Client: The target is a nuclear transport factor 2 family protein from Bacillales, possibly a single domain of it: MNKSEAQQFLSNMYQDIVSEMNTEKIADYFSEDYVQVTDGSHIDLVQFKDHIRTLKNVARTITVSPFHEFLFDERLESAAVRYTVKVVKKNGDRGRIDIIAIFKMNGFKIVQCHELSHASEGTKGIEELAKISEAAIEKASSREEKAFSQD

The starting minibinder has 63 residues: SFEEYAERRFASLSPDNRDYAVRIMHLIADFLFPEGPTPEAEEKLERAFDLVDEILSEAEAAR

Structure prediction before any mutation:
């Protein structure tokens, strides 16, 4: 894929998966071996699907901005993107999160993503939104540990 | 300079992958230092160098 194709592919992915929270389209964009690394925590494709489902329960709307910056290296099949996510929760709370994501792809499938998030200047709601995501991931990890210890 | 420092931090990468890594670090630095460097932002930047080096080294080895 070239830079233009990668940019359109990732833009389409963010619309379908993050903005529309459509878990049935995850397989269209993501490899079965997908790994996401956020602040040192690893999640696989199953945990990623569960995260999107959790967002569906909490969020009324999620809006992903156009990419503020987009880098692509064809040799590595790697993209680095910067964008903003705005969330309106069902309880009325609002948040804005600035994100840098580094993708590794294989053809038109996402294999890995490393994310760095940053709270927008002057918004504490972003920290609360990030904590909700981390709490959901930690809960899933804790349930896995209990299952193993019952062996 | 930032570019000279970044090139040294990515010396183990191939030249082309080092160029990509340096471009990523410019993007991250602009994100971390909107009003200039602070000790906290410099610490986050050093961790970002380690992360980008790890990511691109793994991608390089997998090819």
């Amino acid at each position: 894929m070239n830079k233009s194709e990668a940019q359109q592919f990732l833009s389409n992915m963010y619309q379908d998966i993050v903005s529309e929270m459509n878990t049935e389209k995850i397989a269209d964009y993501f490899s079965e071996d997908y790994v996401q690394v956020t602040d040192g925590s690893h999640i696989d494709l199953v945990q990623f699907k569960d995260h999107i489902r959790t967002l569906k329960n909490v969020a009324r709307t999620i809006t992903v901005s156009p990419f503020h910056e987009f880098l692509f290296d064809e040799r590595l099949e790697s993209a680095a993107v910067r964008y903003t996510v705005k969330v309106v929760k069902k309880n009325g709370d609002r948040g804005r999160i600035d994100i840098i994501a580094i993708f590794k792809m294989n053809g038109f499938k996402i294999v890995q993503c490393h994310e760095l998030s940053h709270a927008s200047e002057g918004t504490k709601g972003i920290e609360e939104l990030a904590k909700i995501s981390e709490a959901a991931i930690e809960k899933a990890s804790s349930r896995e540990e209990k299952a193993f210890s019952q062996d | 300079s930032f570019e000279e420092y970044a090139e040294r931090r990515f010396a183990s990468l191939s030249p082309d992958n080092r160029d990509y890594a340096v471009r990523i670090m410019h993007l991250i630095a602009d994100f971390l230092f909107p009003e200039g460097p602070t000790p906290e932002a410099e610490e986050k930047l050093e961790r970002a160098f380690d992360l980008v080096d790890e990511i691109l080294s793994e991608a390089e080895a997998a090819r």

How does it sit?

Consultant: Every structure and outcome here is computed by prediction, and no binding has been measured. The binder lays its second and third helices across the target's strands. From the second, Tyr20 hydrogen-bonds to target Ser78, while Ile24, Leu27, Ile28 and Phe31 cover a patch including target Leu71, Ala80, Ile100 and Leu116. From the third, Leu51 and Ile55 meet target His114. Binder Asp16, Asn17 and Arg63 hydrogen-bond to target Arg75. This design is our initial baseline.

Client: What happens with tyrosine 20 to arginine, glutamate 35 to glycine and glutamate 60 to aspartate?

Consultant: The design ranks far worse, with no reliable pose. Binder Tyr20 normally lies against target Asp73, Leu76 and Ser78, whereas the glutamates, in a loop and the third helix, contribute little contact. Losing the ring is a plausible cause, but it isn't isolated.

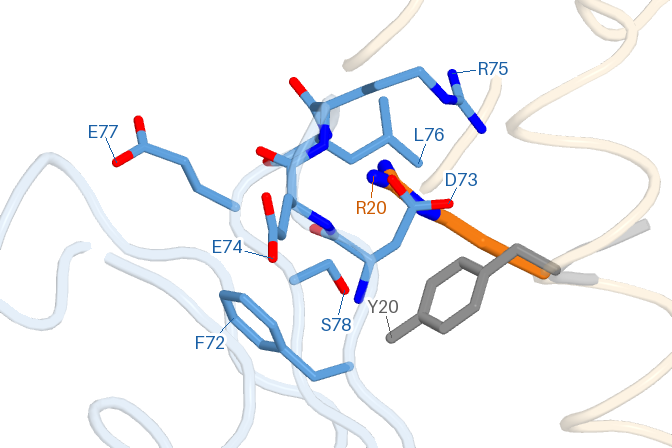
Tyrosine 20 to arginine, overlaid on the earlier pose near target Asp73, Leu76 and Ser78, with the old side chain gray, the new orange and target residues blue. These views use one predicted model apiece and draw its polar contacts as dashes; a bond that most other predictions lack is treated as absent in the text.

Client: And tyrosine 20 to arginine with isoleucine 55 to leucine and leucine 56 to isoleucine?

Consultant: That is a predicted loss, and the binder's placement is uncertain. Besides replacing the ring, it reshapes binder Ile55, which rests on target Ile102 and His114, and Leu56, which grazes target Leu76. Any of them could be responsible.

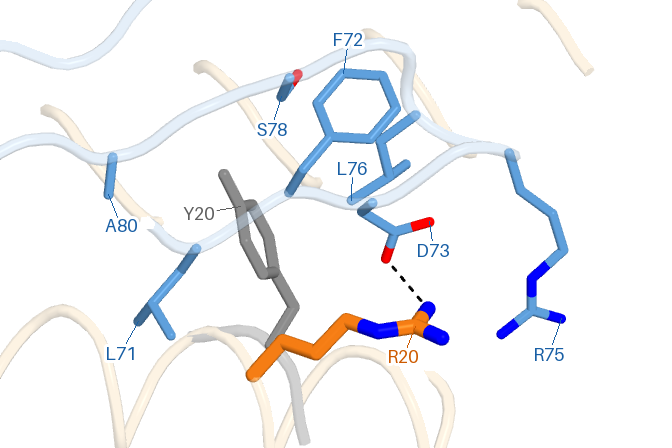
Tyrosine 20 to arginine, near target Asp73, Leu76 and Ser78.

Client: What about glutamate 60 to glutamine alone?

Consultant: It is predicted to bind far better and becomes the baseline. The swap removes a negative charge from the third helix. The glutamate only brushes target Leu76 and the glutamine has no lasting partner, so the contacts don't explain the gain.

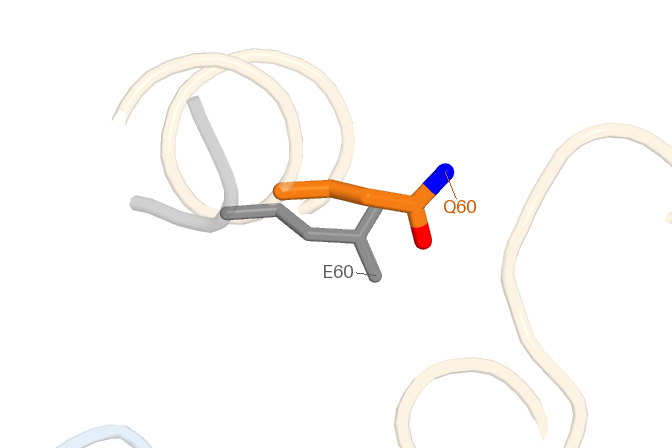
Glutamate 60 to glutamine, with no target residue near enough to draw.

Client: Suppose we swap isoleucine 24 to leucine, leucine 27 to arginine and phenylalanine 31 to tryptophan?

Consultant: The calculation strongly disfavors that and finds no convincing pose. In the baseline, binder Ile24 meets target Ala80, while Leu27 and Phe31 share target Ile100. Adding charge and bulk may spoil this largely hydrophobic fit, though the swaps can't be separated.

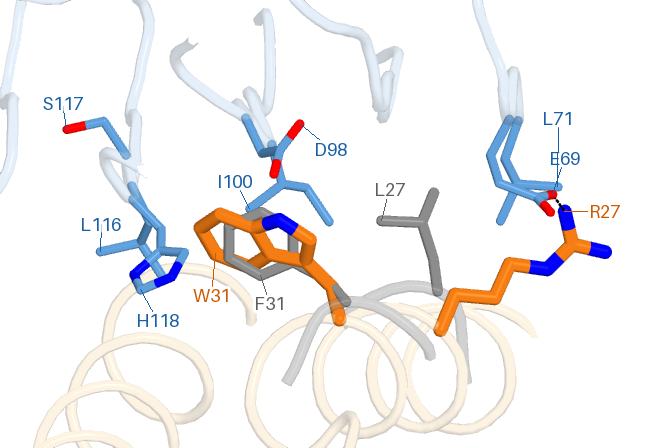
Phenylalanine 31 to tryptophan and leucine 27 to arginine, near target Leu71, Ile100 and His118.

Client: How about arginine 23 to isoleucine, leucine 27 to phenylalanine and leucine 51 to methionine?

Consultant: A large predicted loss, without a dependable pose. Binder Arg23 and Leu27 normally lean on target Leu71, and Leu51 on target His114 and Leu116. All the replacements are hydrophobic, which suggests that greasiness alone isn't enough.

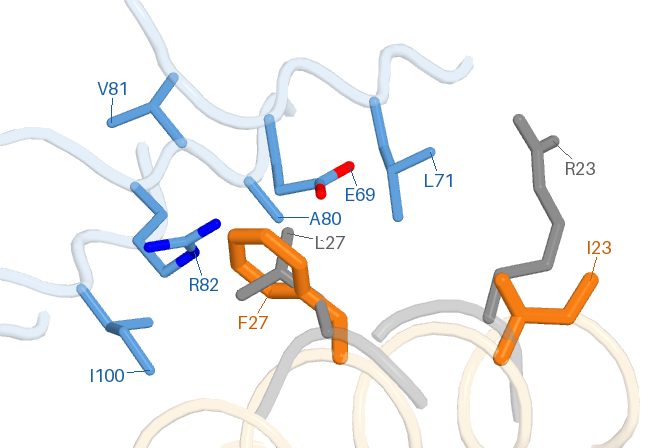
Leucine 27 to phenylalanine and arginine 23 to isoleucine, near target Glu69, Leu71 and Ile100.

Client: What does tyrosine 20 to phenylalanine do by itself?

Consultant: It ranks far worse. The ring keeps its neighbors and adds target Leu71 and Phe72, but without the hydroxyl the hydrogen bonds to target Ser78 vanish. Binder Leu27 also leaves target Leu71 and Ile100. New salt bridges, from binder Asp16 to target Arg75 and binder Arg47 to target Asp39, apparently don't compensate.

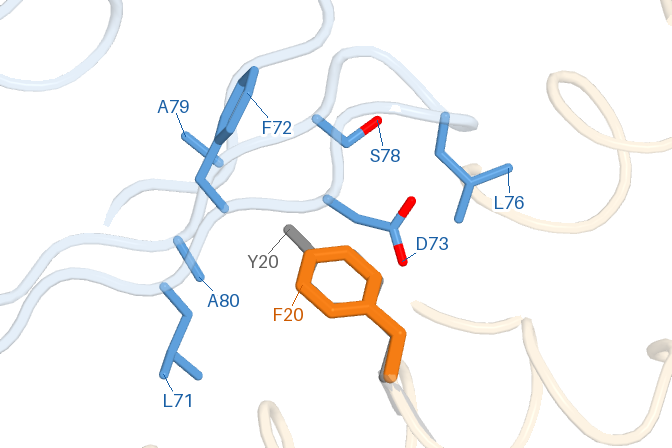
Tyrosine 20 to phenylalanine, near target Leu71, Phe72 and Ser78.

Client: And tyrosine 20 to isoleucine, phenylalanine 31 to leucine and isoleucine 55 to leucine?

Consultant: This design is predicted to bind far worse, and its position is unresolved. It gives up the binder's ring beside target Ser78 and the one spanning target Ile100 and His118. Smaller side chains may leave gaps, although the swap facing target Ile102 could contribute too.

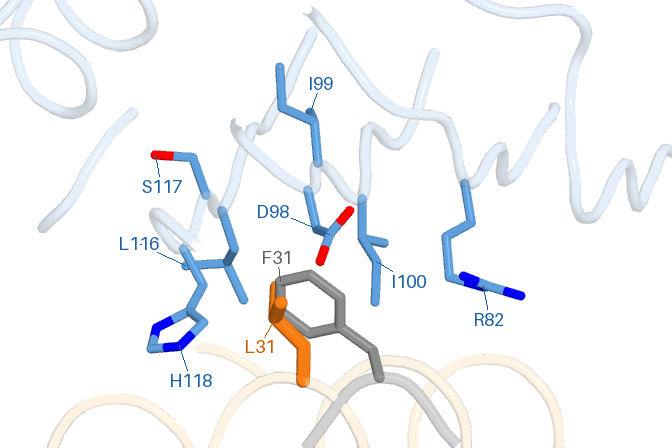
Phenylalanine 31 to leucine, near target Asp98, Ile100 and His118.

Client: What about aspartate 16 to tryptophan?

Consultant: It is heavily disfavored by the calculation, with no trustworthy pose. Binder Asp16, early in the second helix, lies against target Arg75 with a backbone hydrogen bond. A small acid probably suits that positive neighbor better than a bulky, neutral ring.

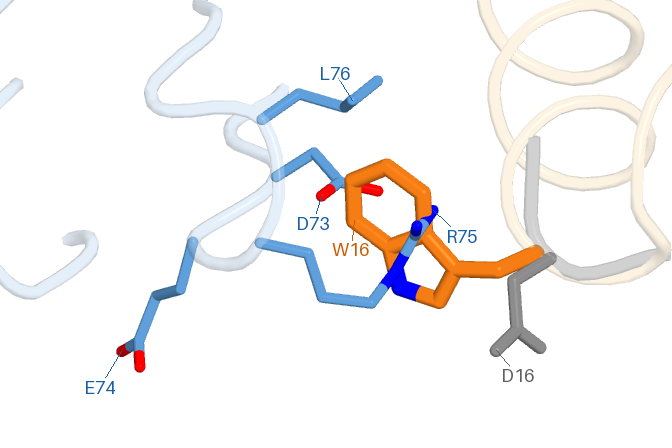
Aspartate 16 to tryptophan, overlaid on the earlier pose near target Arg75 and Leu76.

Client: And isoleucine 24 to valine?

Consultant: That brings a large predicted loss and leaves the pose uncertain. Binder Ile24 reaches target Ala80, whose side chain is tiny. Valine is one carbon shorter and may fail to fill the space.

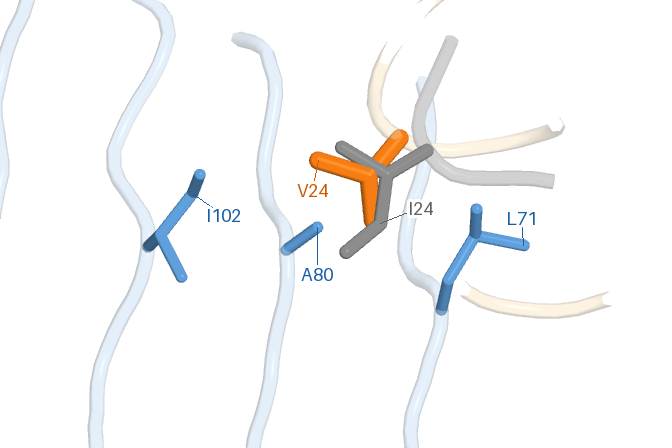
Isoleucine 24 to valine, near target Leu71, Ala80 and Ile102.

Client: How do aspartate 16 to tyrosine, asparagine 17 to glutamate and leucine 27 to tyrosine fare?

Consultant: Together they rank far worse, with no credible placement. The first two replace binder residues that hydrogen-bond to target Arg75, and the third puts a larger ring between target Leu71 and Ile100. Either site could be the trouble.

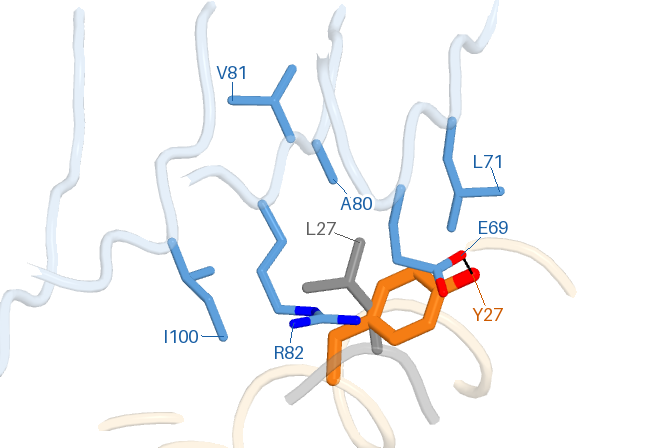
Leucine 27 to tyrosine, near target Leu71, Arg82 and Ile100.

Client: What about tyrosine 20 to arginine, arginine 23 to isoleucine and leucine 27 to aspartate?

Consultant: The predicted loss is large, and no firm pose emerges. The binder's contacts with target Ser78 and Leu71 are both at stake, and aspartate would bring a negative charge near target Glu69. Repulsion is possible, but no swap can be singled out.

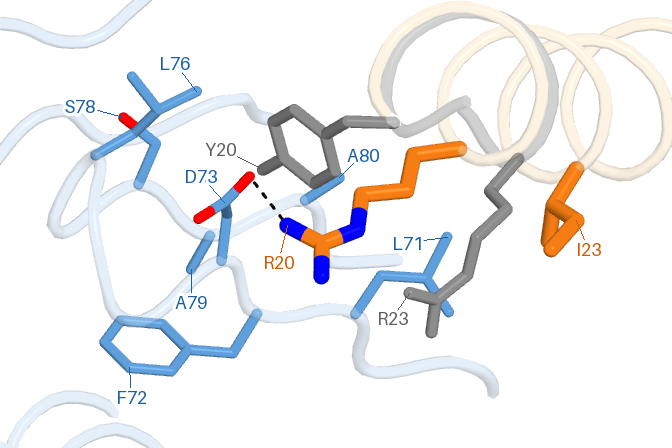
Tyrosine 20 to arginine and arginine 23 to isoleucine, near target Leu71, Asp73 and Ser78.

Client: And asparagine 17 to threonine?

Consultant: The calculation favors it, so it becomes the baseline. The asparagine hydrogen-bonds to target Arg75 and rests on target Leu76, which the threonine merely skims. However, binder Asp16 trades its backbone hydrogen bond to Arg75 for a salt bridge, and binder Tyr20 gains target Leu71 and Phe72. The shorter side chain may let its neighbors settle.

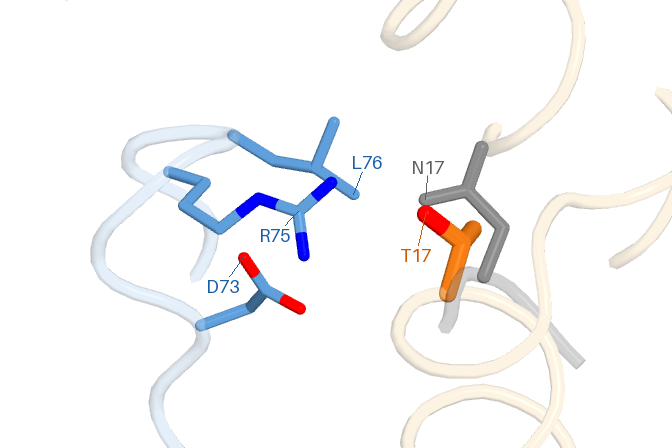
Asparagine 17 to threonine, near target Asp73, Arg75 and Leu76.

Client: What does leucine 27 to phenylalanine do alone?

Consultant: It is predicted to bind far worse. The ring keeps target Glu69 and Leu71 but exchanges Arg82 and Ile100 for Ala80 and Val81, and binder Tyr20 loses target Phe72. The ring seems the wrong shape for leucine's space.

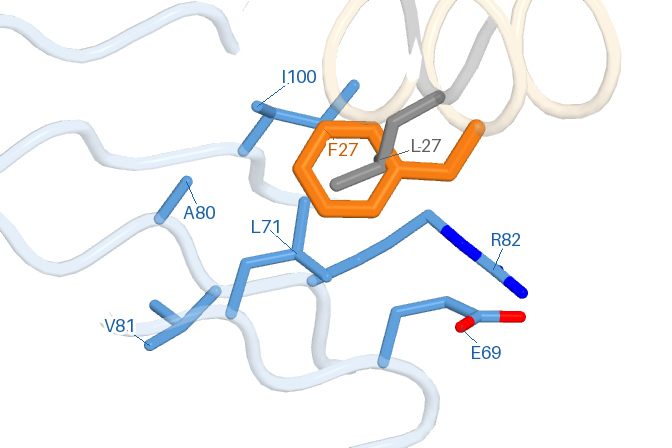
Leucine 27 to phenylalanine, near target Ala80, Val81 and Ile100.

Client: How about glutamate 7 to arginine, alanine 21 to glycine and glutamine 60 to glutamate?

Consultant: That is a predicted gain and our new baseline. Binder positions 7 and 21, in the first and second helices, have no steady target partner before or after, and position 60 still just grazes target Leu76. Binder Asp16 even loses its salt bridge to target Arg75, so the contacts offer no explanation. The gain comes despite reversing the earlier glutamine swap.

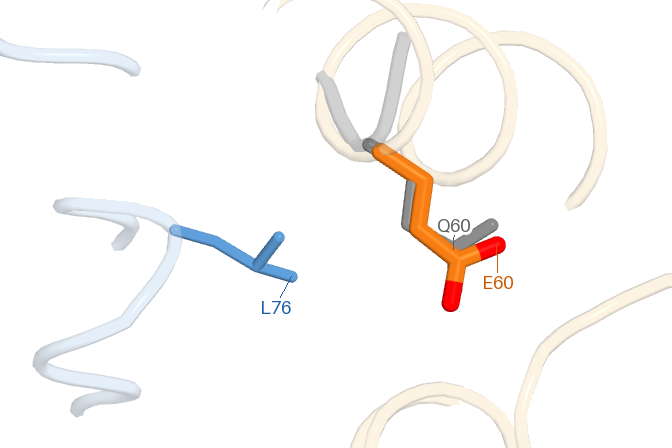
Glutamine 60 to glutamate, near target Leu76.

Client: And tyrosine 20 to phenylalanine with alanine 29 to arginine and arginine 63 to leucine?

Consultant: It ranks about the same, so the baseline stays. Binder Phe20 lacks the hydrogen bonds to target Ser78 and Ala79, and position 29 remains out of contact. At the binder's tail, leucine gives up a hydrogen bond to target Arg75 but removes a like-charge pairing with it. Binder Thr17 and Ala59 gain target Leu76 and Lys104, respectively. The cost of losing the hydroxyl thus seems to depend on context.

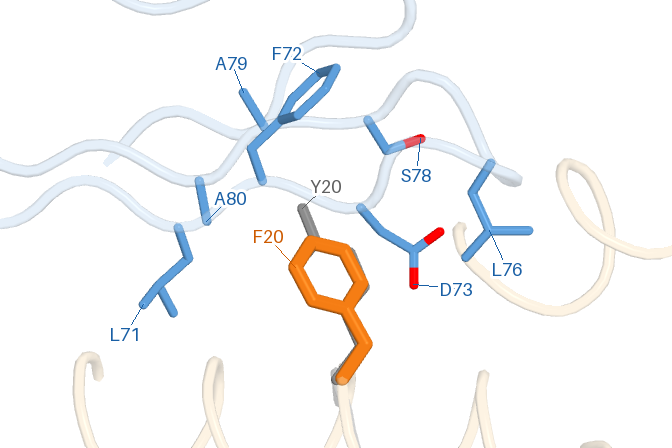
Tyrosine 20 to phenylalanine, near target Leu71, Asp73 and Ser78.

Client: What about leucine 27 to asparagine?

Consultant: The calculation strongly disfavors it. Asparagine keeps target Glu69 but loses Leu71, Arg82 and Ile100, and binder Tyr20 drops its hydrogen bond to target Ala79. A polar amide probably can't replace leucine's hydrophobic packing.

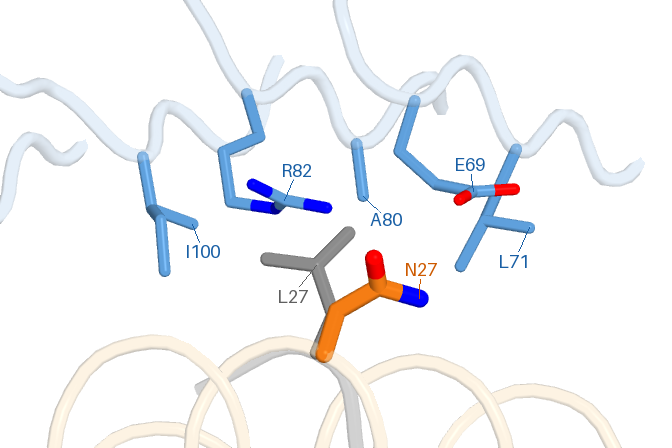
Leucine 27 to asparagine, near target Glu69, Leu71 and Ile100.

Client: Which design is best overall?

Consultant: The one carrying glutamate 7 to arginine, asparagine 17 to threonine and alanine 21 to glycine. It ranks far better than the start and has a confidently predicted interface: SFEEYARRRFASLSPDTRDYGVRIMHLIADFLFPEGPTPEAEEKLERAFDLVDEILSEAEAAR

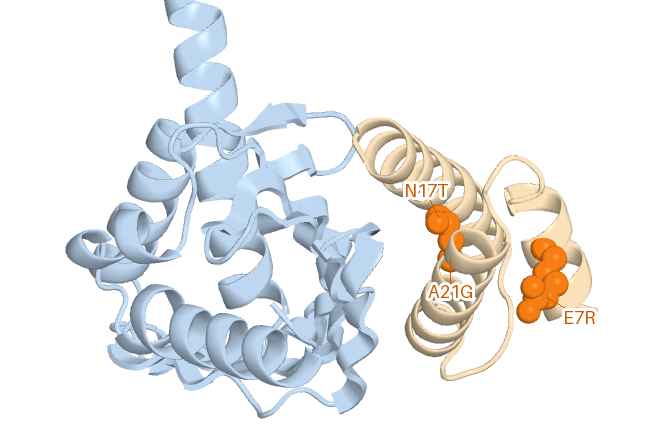
The final complex, with the target pale blue, the binder pale orange and side chains differing from the start as orange spheres.

Client: So what does this target want from a binder?

Consultant: The predictions favor a closely fitted hydrophobic face on the second helix: Ile24 against target Ala80, and Leu27 between target Leu71 and Ile100. Binder Ile28, Phe31 and Ile55 extend that face toward target Leu116, His118 and Ile102, though none is tested alone. Position 20 does best with an aromatic ring, most dependably tyrosine, which hydrogen-bonds to target Ser78. Near target Arg75, the calculation favors small, polar Asp16 and Thr17.

It argues against bulky rings at binder position 16, shortening Ile24, and aromatic or polar replacements for Leu27. The predicted gains come from swaps at the rim or away from the interface, with the central side chains left intact.